A tryptophan, the only one in the site, lies on a target helix near a histidine and a lysine. The target is a cyclic nucleotide-binding domain-containing protein from Pseudoflavonifractor, and the starting design was an 84-residue minibinder that laid its first helix across this site.

Target sequence: MDLHTFFARLLSTENEALIQELITCTTVHEYKKGDILIQAGEAVSKVDFLLTGIYRGYFIDSNGRDITDCFAYKTGSPLLPSTELNIPAIISIQAITAGSVVSISMDAVRNLLQKYPEVGQLYIRLLSESAQEHWKIKNAIYQYTALQRYQWFQSNYSSLVQKVSNRYIASYLNITPVTLSRIRASLRGREDEIETREGDRDY

Starting binder: GRRKKASPRDRFFLYKLLQLAAFKEYLNYIKNNNDSGGKIDESDLEKMKEIAKKKFKRLFKFYGLDDEEFEKFARRHFESLKKL

A model of the two together, with the target as the first chain:
């Protein structure tokens, strides 16, 4: 995907002057599987948008546990390590697969924000979408059993189920890897029983 | 005893909500105060913080954040807007 198409879609705009300025401010960075794009506590010098690959945001808690906060896997998704343009990263961001991102320096973002109202509107939209994703997982954890959380994940993140390690899915759903393994084994056994019963069942 | 506190995830979520409200107020402010250079008057900043506090106080308490922690978050968010 070329950068003109990328930005036209990202901002939902026909403002050619804005698109061209974004292109001139843009660098494309490539990452390998496992690379850390930014660690919590580091200064945020750029804003990254997903071009290819799968990424996660995560915390390390006071017990040293790795807790997955979010996944990014759709082209145009922002990789937001913090909630403000002027503070250090609150979460770490890691490439789960190899991929590439579109990067715009924080100085360029500040200048464009003053110049084009579309940039401020995009920031509001991206924060709103990020908050909605957090609300969805928070509600799932609050309302569902471990089994129901995994089934919810299968339904809402179907493209990630085979690509993301059990460990990261488990921490995202706030269950242990052992619990997740048991759930997956149970669902496979349930599927085998259903297939056997359907084969025995006459219409 | 056992105290219920917001998890790191919950804190990051609440932080996003506060920033969303703060930035919406910022955009409204610069629109209504054309050519002020984007600088926020201190009295208007305090009004913006009070609006956010009223909107989110119950939610922050539900997630186990006390008033001091809320004031810390709110101060940071609105102070950062002065630099834009």
């Amino acid at each position: 995907m070329d950068l003109h198409t990328f930005f036209a879609r990202l901002l939902s705009t026909e403002n050619e002057a804005l698109i061209q300025e974004l292109i001139t401010c843009t660098t494309v960075h490539e990452y390998k599987k496992g690379d850390i794009l930014i660690q919590a506590g580091e200064a945020v010098s750029k804003v990254d948008f997903l071009l290819t690959g799968i990424y996660r945001g995560y915390f390390i808690d006071s017990n040293g546990r790795d807790i997955t906060d979010c996944f990014a896997y759709k082209t145009g998704s922002p990789l937001l390590p913090s909630t403000e343009l002027n503070i250090p990263a609150i979460i770490s961001i890691q490439a789960i697969t190899a991929g590439s991102v579109v990067s715009i320096s924080m100085d360029a973002v500040r200048n464009l924000l003053q110049k084009y109202p579309e940039v401020g509107q995009l920031y509001i939209r991206l924060l709103s979408e990020s908050a909605q994703e957090h609300w969805k997982i928070k509600n799932a954890i609050y309302q569902y059993t471990a089994l129901q959380r995994y089934q919810w994940f299968q339904s809402n993140y179907s493209s990630l189920v085979q690509k993301v390690s059990n460990r990261y899915i488990a921490s995202y759903l706030n269950i242990t890897p052992v619990t997740l393994s048991r759930i997956r084994a149970s669902l496979r056994g349930r599927e085998d029983e259903i297939e056997t019963r359907e084969g025995d069942r006459d219409y | 005893g056992r105290r219920k506190k917001a998890s790191p995830r919950d804190r990051f979520f609440l932080y996003k909500l506060l920033q969303l409200a703060a930035f919406k107020e910022y955009l409204n402010y610069i629109k209504n105060n054309n050519d002020s250079g984007g600088k926020i008057d201190e009295s208007d900043l305090e009004k913006m913080k009070e609006i956010a506090k009223k909107k989110f106080k119950r939610l922050f308490k539900f997630y186990g954040l006390d008033d001091e922690e809320f004031e810390k978050f709110a101060r940071r968010h609105f102070e950062s807007l002065k630099k834009l």

All structures and binding effects here are model predictions, and experiments might show otherwise. Each variant was made from the best design so far, called the parent. Mutations are always in the binder.

## Variant 1: position 12

Phe12Tyr versus the parent, in predicted binding: a tie. The ring stayed among the target's Phe59, Thr83, Ile90, Ile91 and His134, gaining a hydrogen bond to the Leu80 backbone but losing Ser82. The site apparently tolerated a hydroxyl without rewarding it. The parent was kept.

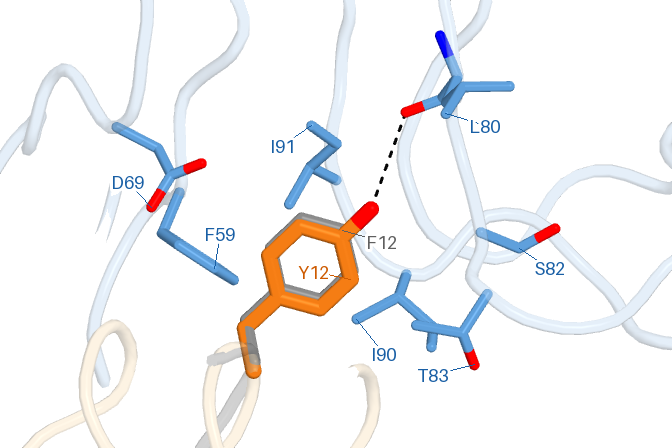
Phe12Tyr near target Phe59, Leu80 and Ile90, with the old side chain gray, the new one orange and target residues blue. Throughout, dashed lines are the polar contacts of just the one model drawn; the description keeps to bonds found in a majority of the models.

## Variant 2: positions 8, 9, 16 and 24

Pro8Thr, Arg9Glu, Lys16Gln and Lys24His greatly weakened predicted binding. No reliable pose emerged. Arg9 had lain against target Phe59, Asp69 and Tyr172, so glutamate may have been repelled by Asp69. Lys16's hydrogen bonds to target Ser130 and His134 were also at stake, and no single mutation could be blamed.

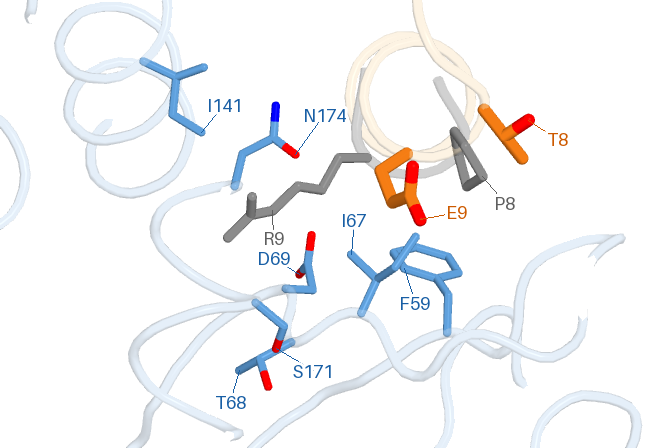
Arg9Glu and Pro8Thr, overlaid on the earlier pose, near target Phe59 and Asp69.

## Variant 3: positions 12, 15, 20 and 84

When the binder took on Phe12Tyr, Tyr15Arg, Leu20Ile and Leu84Ile, the result was an improvement in predicted binding. Arg15 kept tyrosine's contacts with target Thr83 and Ile90 and added a salt bridge to Glu84, while binder Arg76 lost its own. Tyr12 again bonded to the target's Leu80 backbone, Ile20 traded Ile124 for Leu127, and Ile84 let go of Leu113. Since Phe12Tyr alone had tied, the gain probably involved the others. All four were carried forward.

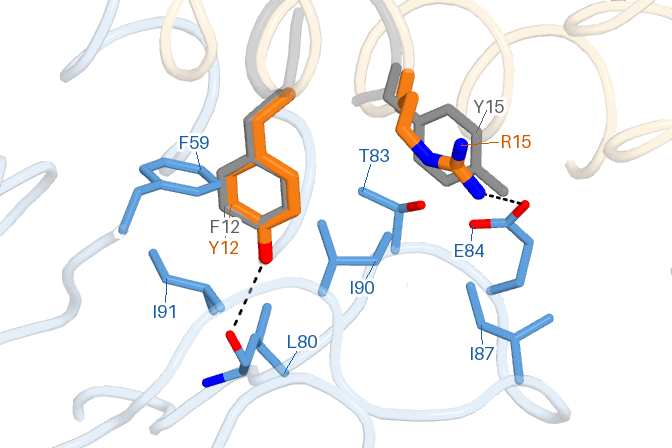
Phe12Tyr and Tyr15Arg near target Leu80, Thr83, Glu84 and Ile90.

## Variant 4: positions 23 and 26

Predicted binding verdict for Phe23Met and Tyr26Arg: improved. Met23 held target Tyr123 and Ile124 but gave up Leu113 and Gly120. Arg26 hydrogen-bonded to the target's Leu113 backbone, whereas tyrosine had bonded to Gln114, and binder Leu27 reached target Gln121. Two flexible side chains may have seated the helix better than two rings. This became the parent.

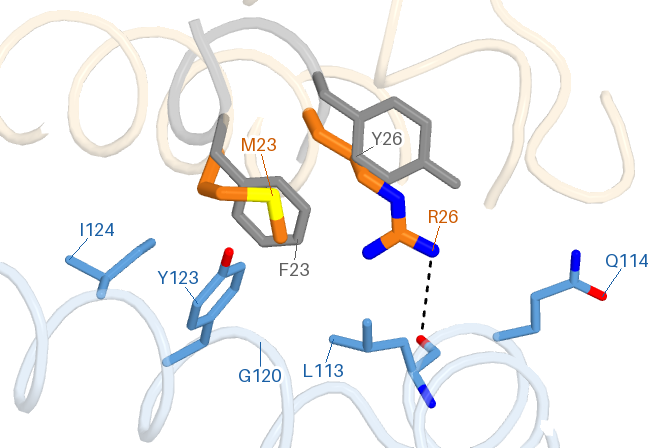
Phe23Met and Tyr26Arg near target Leu113, Gln114, Tyr123 and Ile124.

## Variant 5: positions 19 and 23

Gln19Arg with Met23Val versus the parent: a large predicted advantage to the parent. Arg19 added a hydrogen bond to target Tyr123, and Val23 kept methionine's partners. However, binder Arg15, Arg26 and Leu27 lost their respective contacts with target Thr83, Leu113 and Gln121, suggesting that a local gain had shifted the helix.

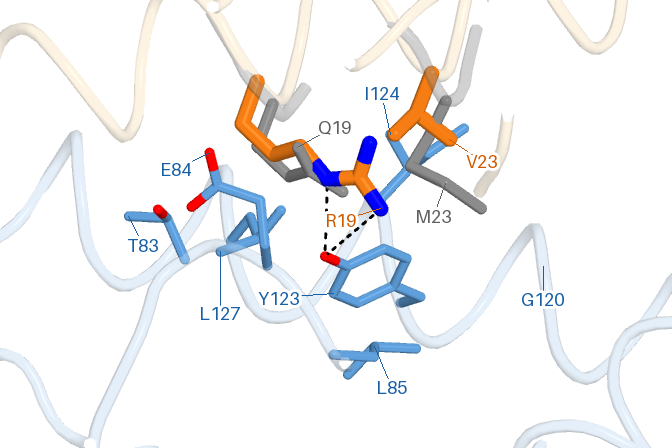
Gln19Arg and Met23Val near target Glu84, Tyr123 and Ile124.

## Variant 6: position 13

Phe13Lys sharply weakened predicted binding. The model could no longer place the binder reliably. The ring had rested against target Ala131, His134 and Trp135, and lysine probably suited that largely nonpolar patch poorly, especially with target Lys138 nearby.

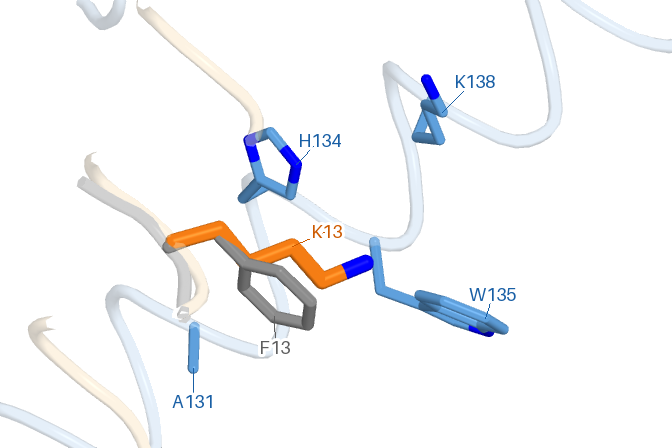
Phe13Lys, overlaid on the earlier pose, near target His134, Trp135 and Lys138.

## Variant 7: position 36

With Ser36Pro, the expected result was essentially no change in binding. This loop serine had no lasting hold on the target, and proline only grazed target Leu113 and Gln114. The parent stayed.

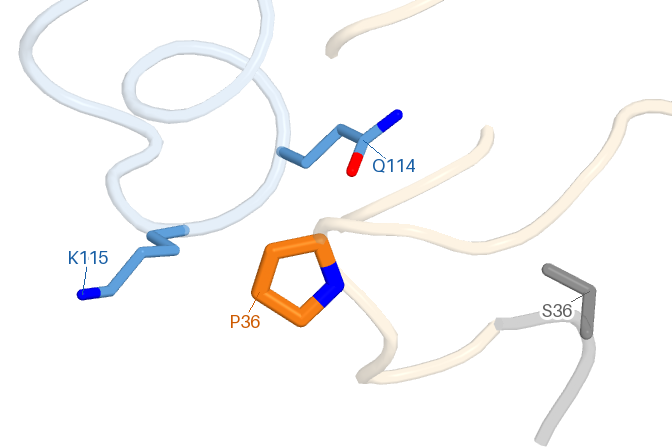
Ser36Pro near target Gln114 and Lys115, with the old binder overlaid on the new pose.

## Variant 8: positions 9 and 24

Predicted binding verdict for Arg9Lys and Lys24Ala: much worsened. Lys9 kept the charge but lost the salt bridge to target Asp69 and the contact with Ile67, and its backbone partner switched from Tyr172 to Thr68. Arginine's broad guanidinium can bridge partners that a single amine cannot, which may have mattered. Ala24 also nearly lost touch with target Ile124.

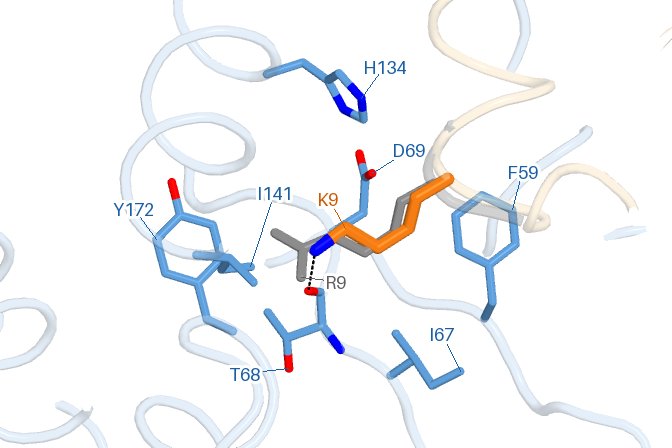
Arg9Lys near target Ile67, Thr68, Asp69 and Tyr172.

## Variant 9: positions 13 and 27

Phe13Leu with Leu27Lys versus the parent, in modelled binding: a large advantage to the parent. The variant had no dependable pose. Leucine removed the ring beside target Trp135, while lysine brought charge to where Leu27 had met target Gly120, Gln121 and Ile124. Either could have been responsible.

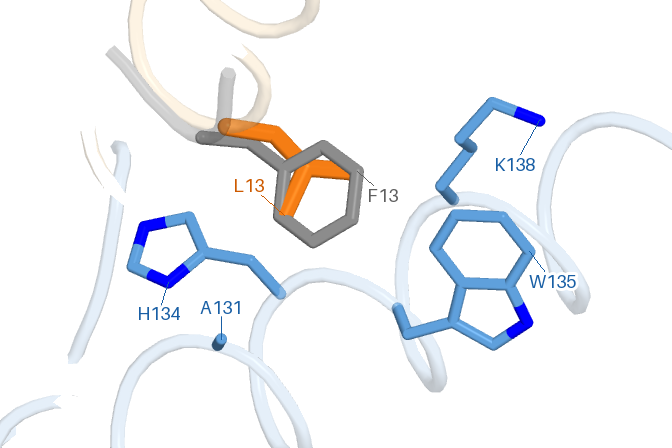
Phe13Leu near target Ala131, His134 and Trp135.

## Variant 10: position 70

Phe70Leu strengthened predicted binding. Neither side chain, in the binder's third helix, made persistent contact with the target, and binder His77 lost its hydrogen bond to target Glu84. The contacts did not explain the gain, though altered packing within the binder was a possibility. Leu70 joined the parent.

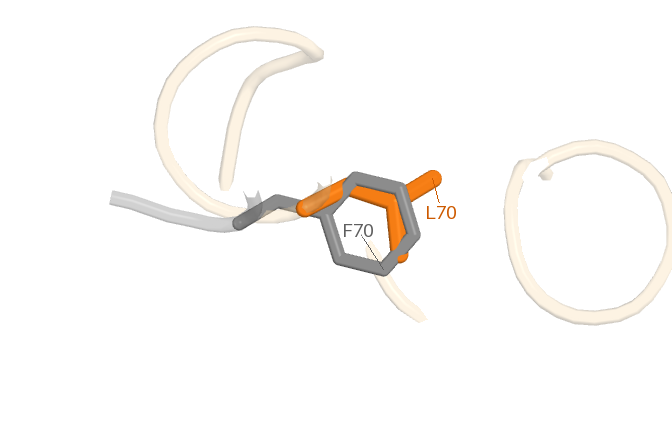
Phe70Leu, with no target residue close enough to be drawn.

## Variant 11: positions 9, 23, 83 and 84

Once the binder took on Arg9Gly, Met23Asn, Lys83Ala and Ile84Phe, the result was a large predicted loss of binding. Gly9 gave up arginine's whole network, and binder Tyr12 lost target Phe59. Asn23 set a polar amide against target Tyr123 and Ile124, and Ala83 scarcely reached Asn86. Phe84's added contact with target Gln114 evidently could not compensate.

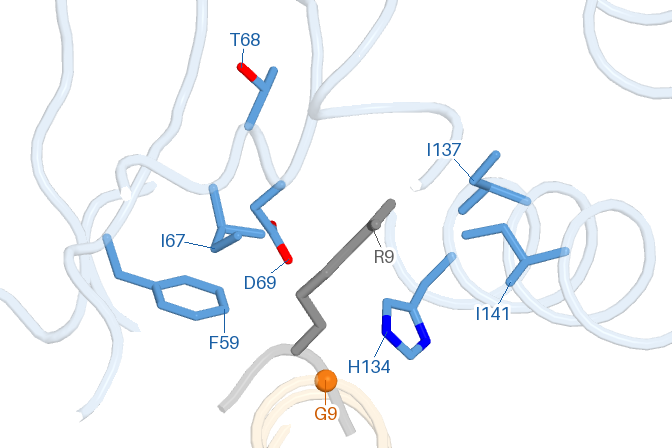
Arg9Gly near target Phe59, Ile67, Asp69 and His134.

## Variant 12: positions 19, 26, 76 and 83

Predicted binding verdict for Gln19Lys, Arg26Glu, Arg76Ser and Lys83Ser: much worsened. Lys19 kept glutamine's partners, and Ser83 hydrogen-bonded to target Asn86. But Glu26 lost the bond to the target's Leu113 backbone, and Ser76 lost the salt bridge to Glu84 that the parent had regained. Removing these arginines was the likelier cost.

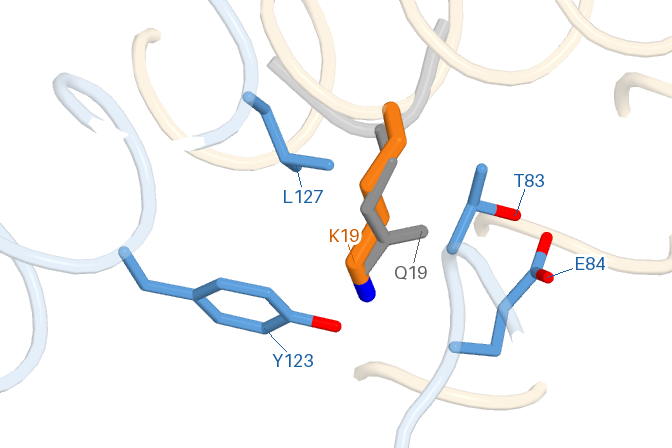
Gln19Lys near target Thr83, Glu84 and Leu127.

## Variant 13: positions 1 and 83

Gly1Met with Lys83Ser versus the parent, in computed binding: a tie. Met1 found target Tyr142, while Ser83 exchanged lysine's contact with target Asn86 for glancing ones with Leu85, Asn86 and Arg110. Both positions seemed peripheral, and neither mutation was kept.

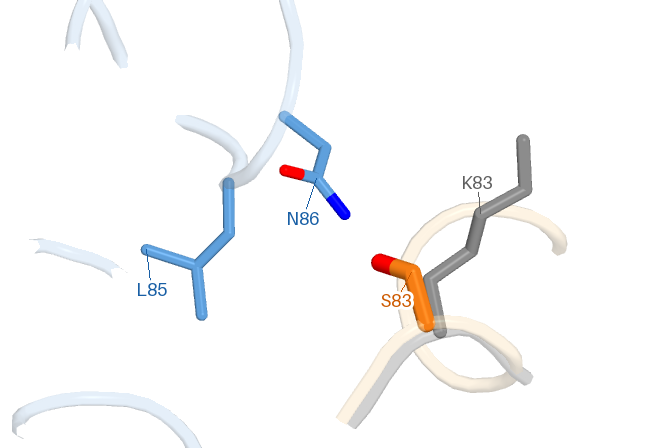
Lys83Ser near target Leu85 and Asn86.

## Variant 14: positions 4, 9, 13 and 76

Lys4His, Arg9Gln, Phe13Met and Arg76Gly weakened predicted binding. His4 removed a like charge near target Lys138, but Gln9 retained only target Phe59, Met13 only Trp135, and Gly76 lost the salt bridge to Glu84. The contacts left unclear why this cost less than other changes at positions 9 and 13.

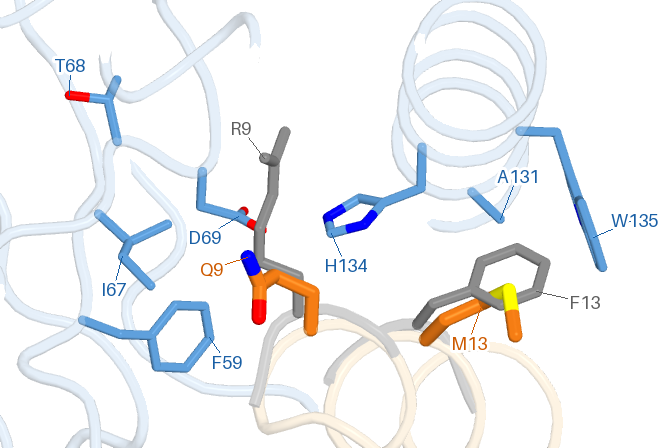
Arg9Gln and Phe13Met near target Phe59, Asp69 and Trp135.

## Variant 15: positions 10 and 17

Giving the binder Asp10Gln and Leu17Phe brought a large loss of predicted binding. Neutral Gln10 lacked aspartate's salt bridge to target Lys138, while Phe17, like leucine, merely brushed Ala131. Binder Arg9 also lost target Ile67, though it gained a bond to the Thr68 backbone. The missing charge pair was the more plausible cause.

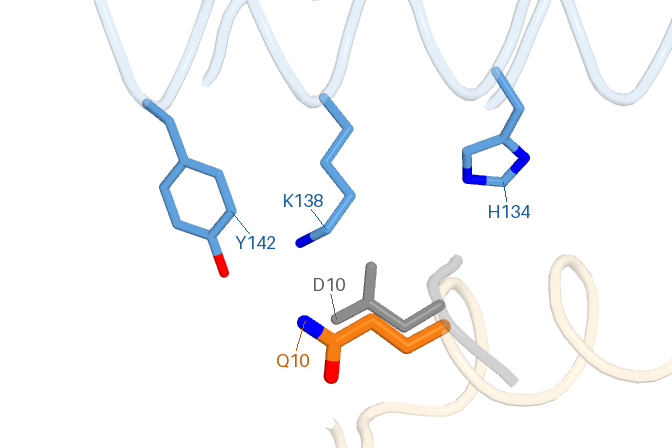
Asp10Gln near target His134, Lys138 and Tyr142.

## Variant 16: positions 9, 10, 23 and 27

Predicted binding verdict for Arg9Lys, Asp10Glu, Met23Ser and Leu27Ile: much worsened. No trustworthy pose was found. The first two mutations preserved charge but altered its geometry at target Asp69 and Lys138, while the others reshaped the nonpolar cover over target Ile124. Their effects could not be separated.

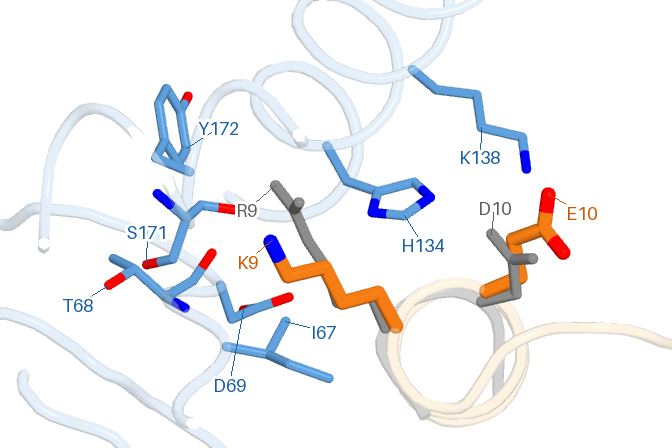
Arg9Lys and Asp10Glu, overlaid on the earlier pose, near target Asp69, Lys138 and Tyr172.

## The resulting design

Variant 10 was the best overall, with far better predicted binding than the start and a confidently modelled interface. It carried Phe12Tyr, Tyr15Arg, Leu20Ile, Phe23Met, Tyr26Arg, Phe70Leu and Leu84Ile.

Final binder: GRRKKASPRDRYFLRKLLQIAAMKERLNYIKNNNDSGGKIDESDLEKMKEIAKKKFKRLFKFYGLDDEELEKFARRHFESLKKI

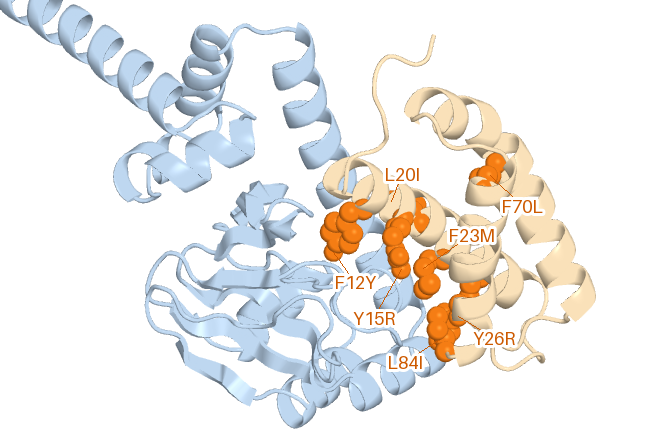
The final complex, with the target pale blue, the binder pale orange and side chains that differ from the start as orange spheres.

## What the target wants

The predictions favored an interface carried by the binder's first helix. At one end, they favored Arg9 against target Asp69 and the Tyr172 backbone, Asp10 against Lys138, either phenylalanine or tyrosine at 12 between Phe59 and Ile90, and Phe13 against His134 and Trp135. Farther along, the best design had nonpolar Ile20, Met23 and Leu27 over the target helix bearing Tyr123, Ile124 and Leu127. It also had Arg15 and Arg76 paired with target Glu84, Lys16 bonded to Ser130, and Arg26 bonded to the Leu113 backbone. Away from the interface, leucine was preferred to phenylalanine at 70.

The clearest thing to avoid was lysine at 13. The predictions also disfavored every variant that replaced Arg9 or Asp10, even with the same charge, or put a small or polar residue at 23, although those mutations were only tried alongside others. New contacts at the fringe, from binder positions 1, 36 and 83, brought no evident predicted gain.